The target was a phage tail assembly protein from Fretibacterium.

Target sequence: MQIKLSHPVVSDGTELRVLNLRRPKVRDVLLAAKIGGTDEEKEIRVLANLCEVAPDVVEELDMADYKKLQDGYRSFFEEDGRA

Starting antibody Fv, with heavy (HC) and light (LC) chains each numbered sequentially: VH: QVQLKESGPGLVAPSQSLSITCTVSGFSITRYAVHWVRQPPGKGLEWLGVIAYDGLPIYNSALMSRVSISKDNSKSQVFLKMKSLQTDDTAMYYCARLVIYPSDDPDSKSYWGQGTSVTVSS VL: QAVVTQESALTTSPGETVTLTCRSSTGAAIGLYYINWVQEKPDHLFTGLIGGTSNRLPGVPARFSGSLIGDKAALTITGAQTEDEAIYFCALSGLLSMVFGGGTKLTVL

The predicted pose of the binder on its target:
Amino acid sequence: MQIKLSHPVVSDGTELRVLNLRRPKVRDVLLAAKIGGTDEEKEIRVLANLCEVAPDVVEELDMADYKKLQDGYRSFFEEDGRA
Amino acid sequence: QVQLKESGPGLVAPSQSLSITCTVSGFSITRYAVHWVRQPPGKGLEWLGVIAYDGLPIYNSALMSRVSISKDNSKSQVFLKMKSLQTDDTAMYYCARLVIYPSDDPDSKSYWGQGTSVTVSS
Amino acid sequence: QAVVTQESALTTSPGETVTLTCRSSTGAAIGLYYINWVQEKPDHLFTGLIGGTSNRLPGVPARFSGSLIGDKAALTITGAQTEDEAIYFCALSGLLSMVFGGGTKLTVL
């Protein structure tokens, strides 16, 4: 799933304009449970892994773009036939 | 019409396991997630977990060592299992279909089961 | 795990506007969640009011609205009615978690 950033993020001198969010597997969720930390920190790490970026890339996202990642992730879980 | 109905054992001894069945009608569990929530007597709500439409479960991290959620799509049933019950697991147990994120579907509603009472008593 | 804080009780009168609030113990993270509001009436009658922070669910009276105000989620009842006397829970929904607040008992006198 391609996520277009409204506010690109610079990582190691490279401007990222798109993140590619892959479908999660059981092990991705289990790894989140083992990481520890707050629920927010776990969520960021899962999204970073699914996008194959460092966690600080996700931490630097505009909140509107972060919401796009959240919505992309949720679409894998909650409603194939939503509406 | 959408309905969810929980069926459980009522009384469970400490250290034993709990199994509750949620039977749904009026919608497909292959298209909607189903949540499990409990309410201890005189207290608020506690989320136990969710099973996604494709069968992937996510659990409350505080309980995940003891909680298992599964389903049978052909029977329209969702199962909650908990092990190592203690007296503080006494609660009303609910299954629910919840609207979590923005939707423009006018029929996108939250639906709660009537709940089933579980008492853990020594 | 986050703690979600709500007012324990509020009292209002018919026709008044009342606002219930909901916040996480971390405060700064409210924008990371979708907020749901649920009404509980006797006997364990749960009705979903708001999903996705601000979307009033189908069939819910127009006097109910959800919003964010600073670091809090808010449920506003514009012109409260006696039938709105109930317990109101918010839930903060992340990707890996859902945490309910303790509930607000609303009395309408």
């Amino acid at each position: 799933m391609q996520i277009k950033l409204s506010h690109p993020v610079v990582s190691d001198g490279t401007e990222l304009r798109v993140l590619n969010l892959r479908r999660p597997k059981v092990r991705d969720v289990l790894l989140a449970a083992k990481i520890g930390g707050t629920d927010e920190e776990k969520e960021i790490r899962v999204l970073a892994n699914l996008c194959e970026v460092a966690p600080d890339v996700v931490e630097e996202l505009d909140m509107a773009d972060y919401k796009k990642l959240q919505d992309g992730y949720r679409s894998f879980f909650e409603e194939d036939g939503r509406a | 019409q959408v309905q969810l109905k929980e069926s459980g054992p009522g009384l469970v001894a400490p250290s034993q396991s709990l199994s509750i069945t949620c039977t749904v009608s009026g919608f497909s569990i292959t298209r909607y997630a189903v949540h499990w929530v409990r309410q201890p007597p005189g207290k608020g709500l506690e989320w136990l977990g969710v099973i996604a439409y494709d069968g992937l479960p996510i659990y409350n991290s505080a309980l995940m060592s003891r909680v298992s959620i599964s389903k049978d799509n052909s029977k329209s049933q969702v199962f909650l299992k908990m092990k190592s019950l203690q007296t503080d697991d006494t609660a009303m147990y609910y299954c629910a279909r919840l609207v979590i994120y923005p939707s423009d579907d006018p029929d996108s509603k939250s639906y709660w089961g009537q709940g089933t009472s579980v008492t853990v008593s020594s | 795990q986050a703690v979600v804080t709500q007012e324990s009780a509020l009292t209002t009168s018919p026709g008044e506007t009342v606002t219930l609030t909901c916040r996480s113990s971390t405060g700064a993270a409210i924008g990371l969640y979708y907020i749901n509001w649920v009404q509980e009436k006797p006997d364990h009658l749960f009705t979903g009011l708001i999903g996705g922070t601000s979307n009033r669910l189908p069939g819910v009276p127009a006097r109910f609205s959800g919003s964010l105000i600073g670091d809090k989620a808010a449920l506003t009842i514009t012109g409260a009615q006696t039938e709105d006397e109930a317990i109101y829970f918010c839930a903060l929904s992340g990707l890996l978690s859902m945490v309910f607040g303790g509930g607000t008992k609303l009395t309408v006198l």

None of these binders was made or tested; their structures and binding effects are all predictions.

## Round 1: HC 54 and 100

Introduced into the starting template, HC D54Y and I100K gave a predicted affinity that was conserved. HC 54 traded a salt bridge with target R23 for packing on target F77, which lost other HC contacts. HC K100 found no steady partner. Gains and losses may have cancelled, and neither swap was kept.

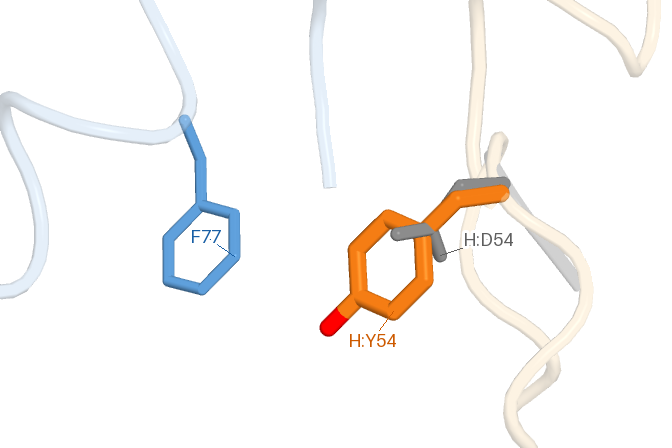
HC D54Y by target F77, with the old binder overlaid on the new pose (old side chain gray, new orange, target blue). Here and below, any dashes link polar atoms that lie close in one sampled model; the text follows the consensus of the predictions, so the two can differ.

## Round 2: HC 56 and LC 31

For HC L56P with LC G31S, the predicted outcome was no change in affinity. The proline held target V26 and exchanged target F77 for V29, plausibly an even hydrophobic trade. LC 31 lost its backbone hydrogen bond to target K67. The template stayed.

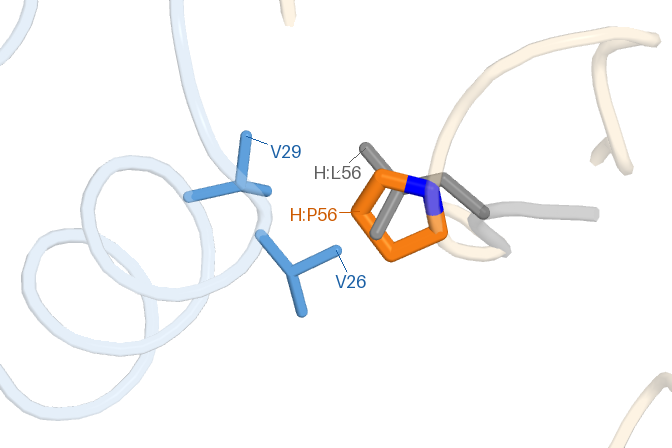
HC L56P by target V26 and V29, with the old binder overlaid on the new pose.

## Round 3: HC 101 and LC 95

Introducing HC Y101H and LC L95Q sharply decreased predicted affinity. HC Y101 had contacted target R74 and R82, while LC L95 nestled among target E43, L47, Q70, Y73 and R74. The variant could not be placed reliably and was dropped. Polar glutamine may have suited that partly hydrophobic pocket poorly, though either swap could have been responsible.

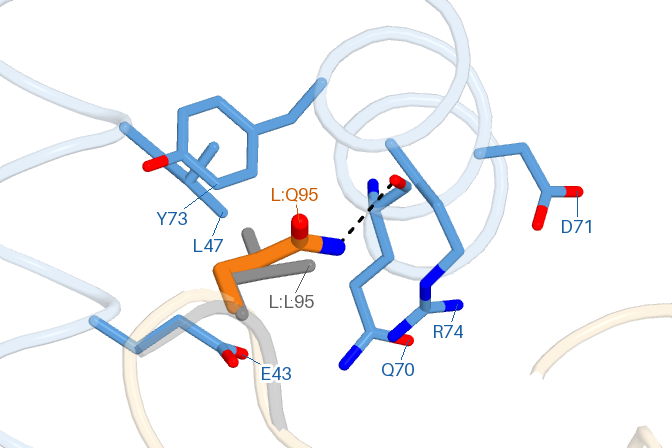
LC L95Q among target E43, L47, Q70 and Y73.

## Round 4: HC 58 and LC 93

HC I58R with LC S93R was predicted to bind far worse, and was discarded. HC I58 had rested on target F77, and LC S93 had made a backbone hydrogen bond with target R74. No dependable pose emerged, but long, positive side chains might fit badly beside a hydrophobic patch or another arginine.

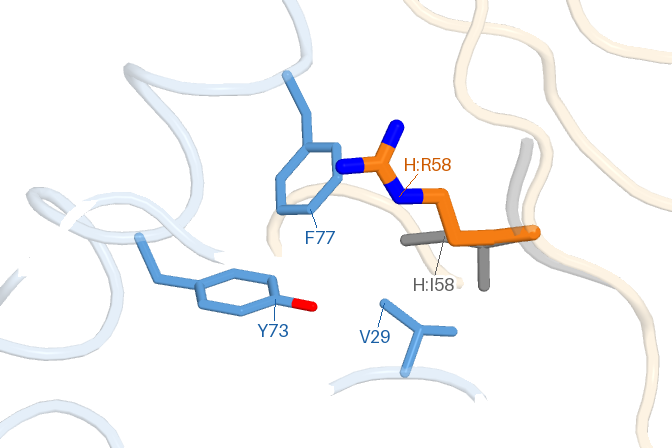
HC I58R overlaid on the earlier pose, near target V29, Y73 and F77.

## Round 5: HC 53 and LC 95

The HC Y53R and LC L95Y variant, set against the template, was a weaker predicted binder. HC Y53 had lain along target F76 to E79 and hydrogen-bonded to target R23. Arginine might repel R23, and tyrosine might crowd the leucine's pocket, but the new pose was uncertain. The template remained.

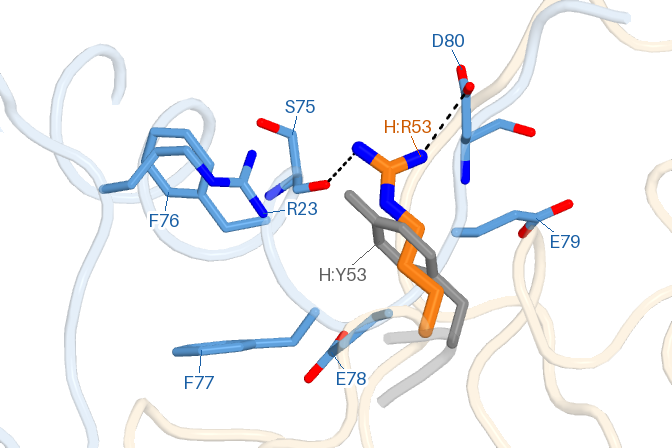
HC Y53R beside target R23 and S75 to D80.

## Round 6: HC 53

Compared with the template, the binder carrying HC Y53M showed no change in predicted affinity. Methionine still lay against target F77 and E78 but lacked tyrosine's hydrogen bonds, suggesting that packing was enough here. The swap was not adopted.

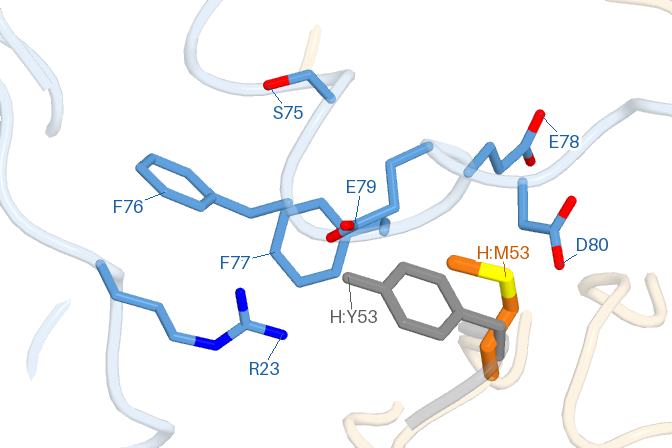
HC Y53M beside target R23, F77 and E78.

## Round 7: LC 93 and 94

Together, LC S93W and G94R gave a predicted affinity that was severely compromised. Both small residues had formed backbone hydrogen bonds with target R74. Added bulk may have disrupted that close approach, although the rejected variant yielded no trustworthy structure.

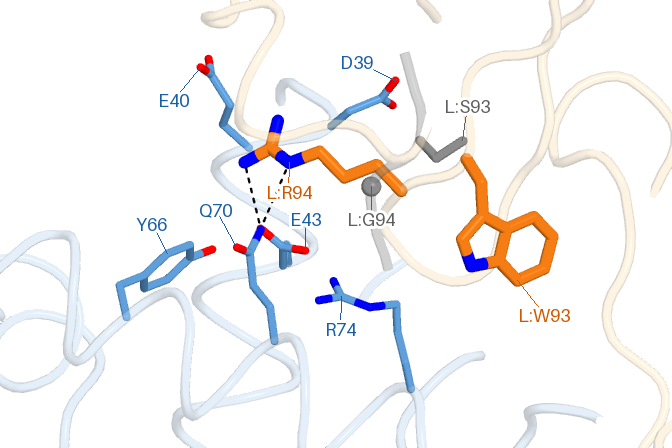
LC S93W and G94R near target E43, Q70 and R74.

## Round 8: HC 52 and LC 31

For HC A52S with LC G31E, the predicted outcome was a gain of affinity. LC E31 kept the backbone hydrogen bond to target K67 and, unlike glycine, had a side chain to lay against target M63. HC S52 stayed on target F77, joined by HC A33 and V50. The extra packing may explain the gain, and both swaps entered the template.

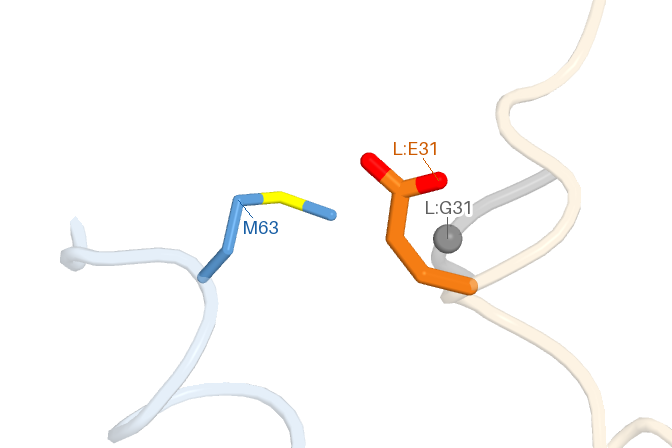
LC G31E beside target M63.

## Round 9: LC 93 and 94

Introducing LC S93H and G94I greatly decreased predicted affinity, so the template stood. LC S93 had bonded to target R74 through the backbone, while LC G94 only grazed target E43 and R74. The new contacts were unresolved; this loop may have needed glycine's small size or flexibility.

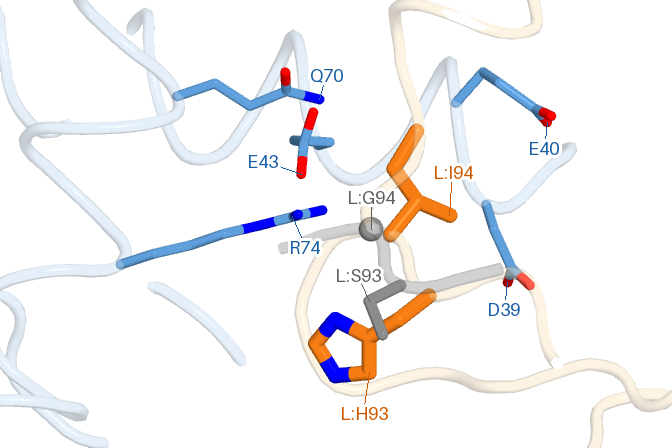
LC S93H and G94I near target E43, Q70 and R74.

## Round 10: LC 28

LC A28H made no appreciable difference to predicted binding and was left out. Alanine had only brushed target E40, and histidine made no lasting contact, as expected at the rim of an interface.

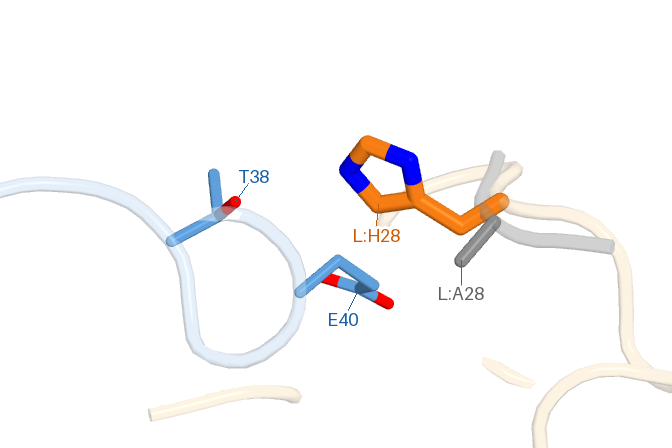
LC A28H near target T38 and E40.

## Round 11: LC 32 and 33

The LC L32K and Y33F variant was a weaker predicted binder than the template, which was retained. Lysine kept contact with target M63 but lost leucine's packing on target Y66. Phenylalanine, lacking a hydroxyl, lost the hydrogen bond to target E40, though it gained a backbone bond with target K67. Either loss could have mattered.

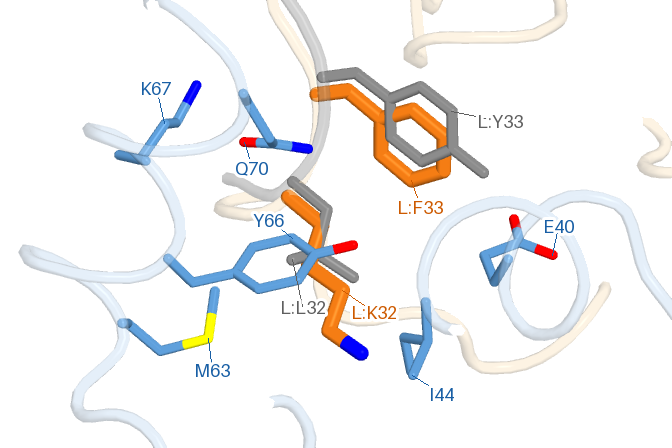
LC L32K and Y33F by target E40, M63, Y66 and K67.

## Round 12: LC 31 and 34

Relative to the template, the binder carrying LC E31V and Y34W showed a loss of predicted affinity and was set aside. Valine gave up the packing on target M63. Tryptophan still lay against target D71 and R74 but lacked tyrosine's hydrogen bond to D71. New HC contacts with target E78 apparently did not compensate.

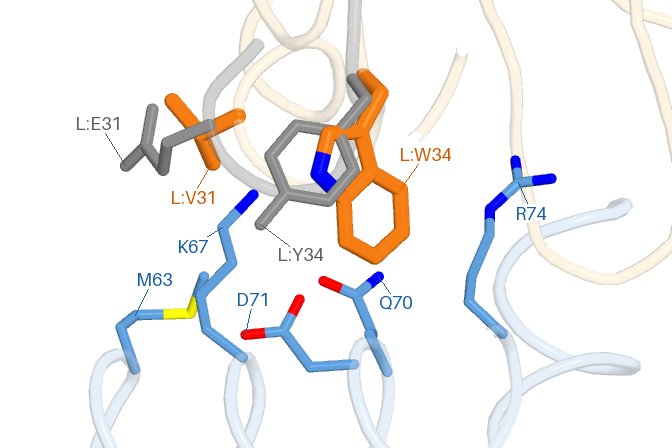
LC E31V and Y34W by target M63, K67, D71 and R74.

## Round 13: LC 93 and 97

Placed in the binder, LC S93D and S97R gave a conserved predicted affinity. Aspartate preserved the backbone hydrogen bond with target R74, suggesting that LC 93 accepted another compact residue. LC 97 skimmed target D39 before and after. Neither swap was carried forward.

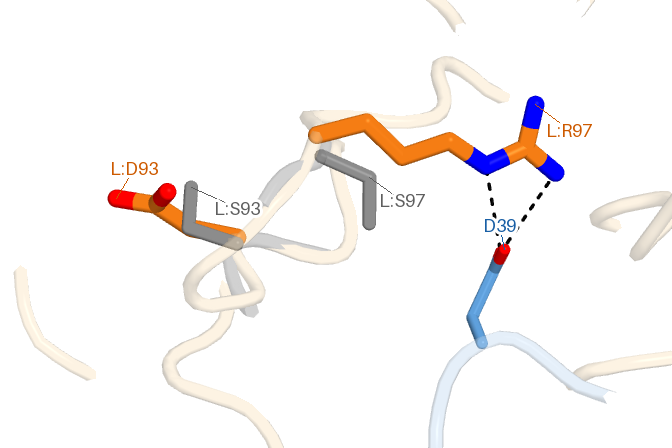
LC S93D and S97R with target D39.

## Round 14: HC 101 and 108

For HC Y101T with S108D, the prediction was a gain of affinity, and both joined the template. HC Y101 had by now only grazed target E78 and D80, whereas the smaller threonine settled against target R74. HC 108, previously without a partner, brought a negative charge near target R82, and HC R31 gained a salt bridge with target E79. Both fit and charge pairing may have contributed.

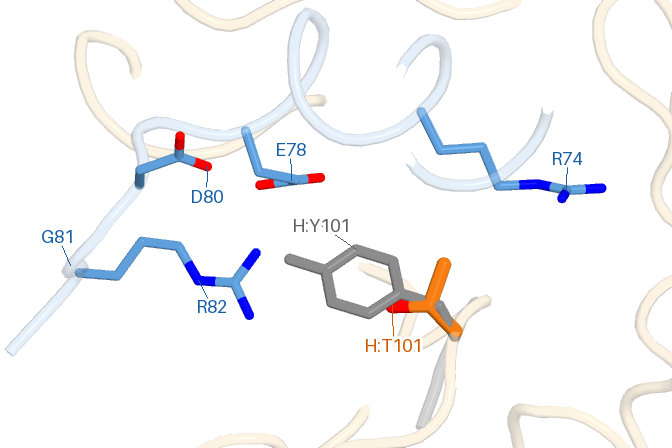
HC Y101T near target R74, E78, D80 and R82.

## Round 15: HC 58

Introducing HC I58V increased predicted affinity, and the template took it on. Valine, one carbon smaller, touched target V29 and F77 just as isoleucine had, while nearby HC L56 gained contact with target K25. The loop may have seated more closely, but the contacts explained little.

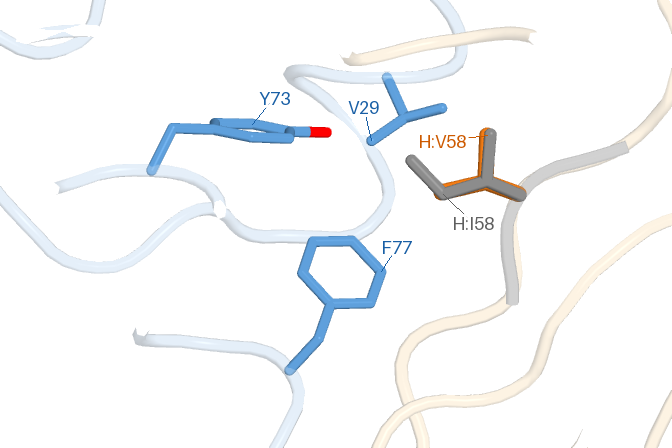
HC I58V by target V29, Y73 and F77.

## Round 16: HC 54 and LC 29

HC D54W with LC A29R was predicted to bind worse and was not kept. Tryptophan spread over target R23, P24, F76 and F77, but the salt bridge to R23 vanished, as did the hydrogen bonds of HC Y53. LC 29 went from grazing target E40 to a backbone hydrogen bond with it. Round 1 had lost the same bridge without a net penalty, so tryptophan's bulk or the arginine may have mattered.

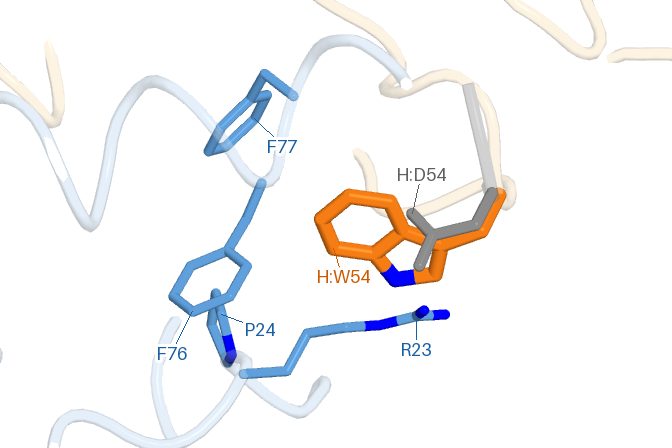
HC D54W against target R23, P24, F76 and F77.

## The resulting design

The best design was the round 15 template, carrying HC A52S, I58V, Y101T and S108D with LC G31E. It was predicted to bind far better than the start.

Final sequence: VH: QVQLKESGPGLVAPSQSLSITCTVSGFSITRYAVHWVRQPPGKGLEWLGVISYDGLPVYNSALMSRVSISKDNSKSQVFLKMKSLQTDDTAMYYCARLVITPSDDPDDKSYWGQGTSVTVSS VL: QAVVTQESALTTSPGETVTLTCRSSTGAAIELYYINWVQEKPDHLFTGLIGGTSNRLPGVPARFSGSLIGDKAALTITGAQTEDEAIYFCALSGLLSMVFGGGTKLTVL

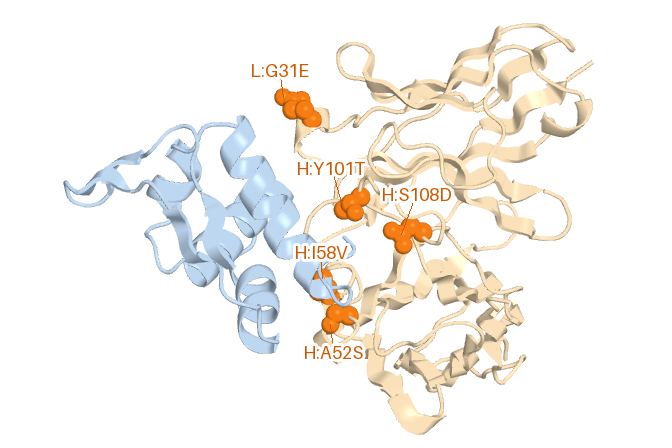
The final complex, target pale blue and binder pale orange, with changed side chains as orange spheres.

On the HC side, the predictions favored covering target V26, V29 and F77 with modest hydrophobic residues, notably valine at HC 58, alongside tyrosine or methionine at HC 53. They also favored threonine at HC 101 against target R74, together with aspartate at HC 108, which ultimately joined HC D105 in salt bridges to target R82. HC S52 and LC E31 likewise earned their places as a pair.

On the LC side, they favored leucines at LC 32 and 95 against the target helix spanning M63 to R74, tyrosines at LC 33 and 34 for hydrogen bonds to target E40 and D71, and compact residues at LC 93 and 94. Although the evidence came from paired swaps, the predictions argued against bulk at LC 93 and 94, replacing LC L95, arginine at HC 53 or 58, and tryptophan at HC 54.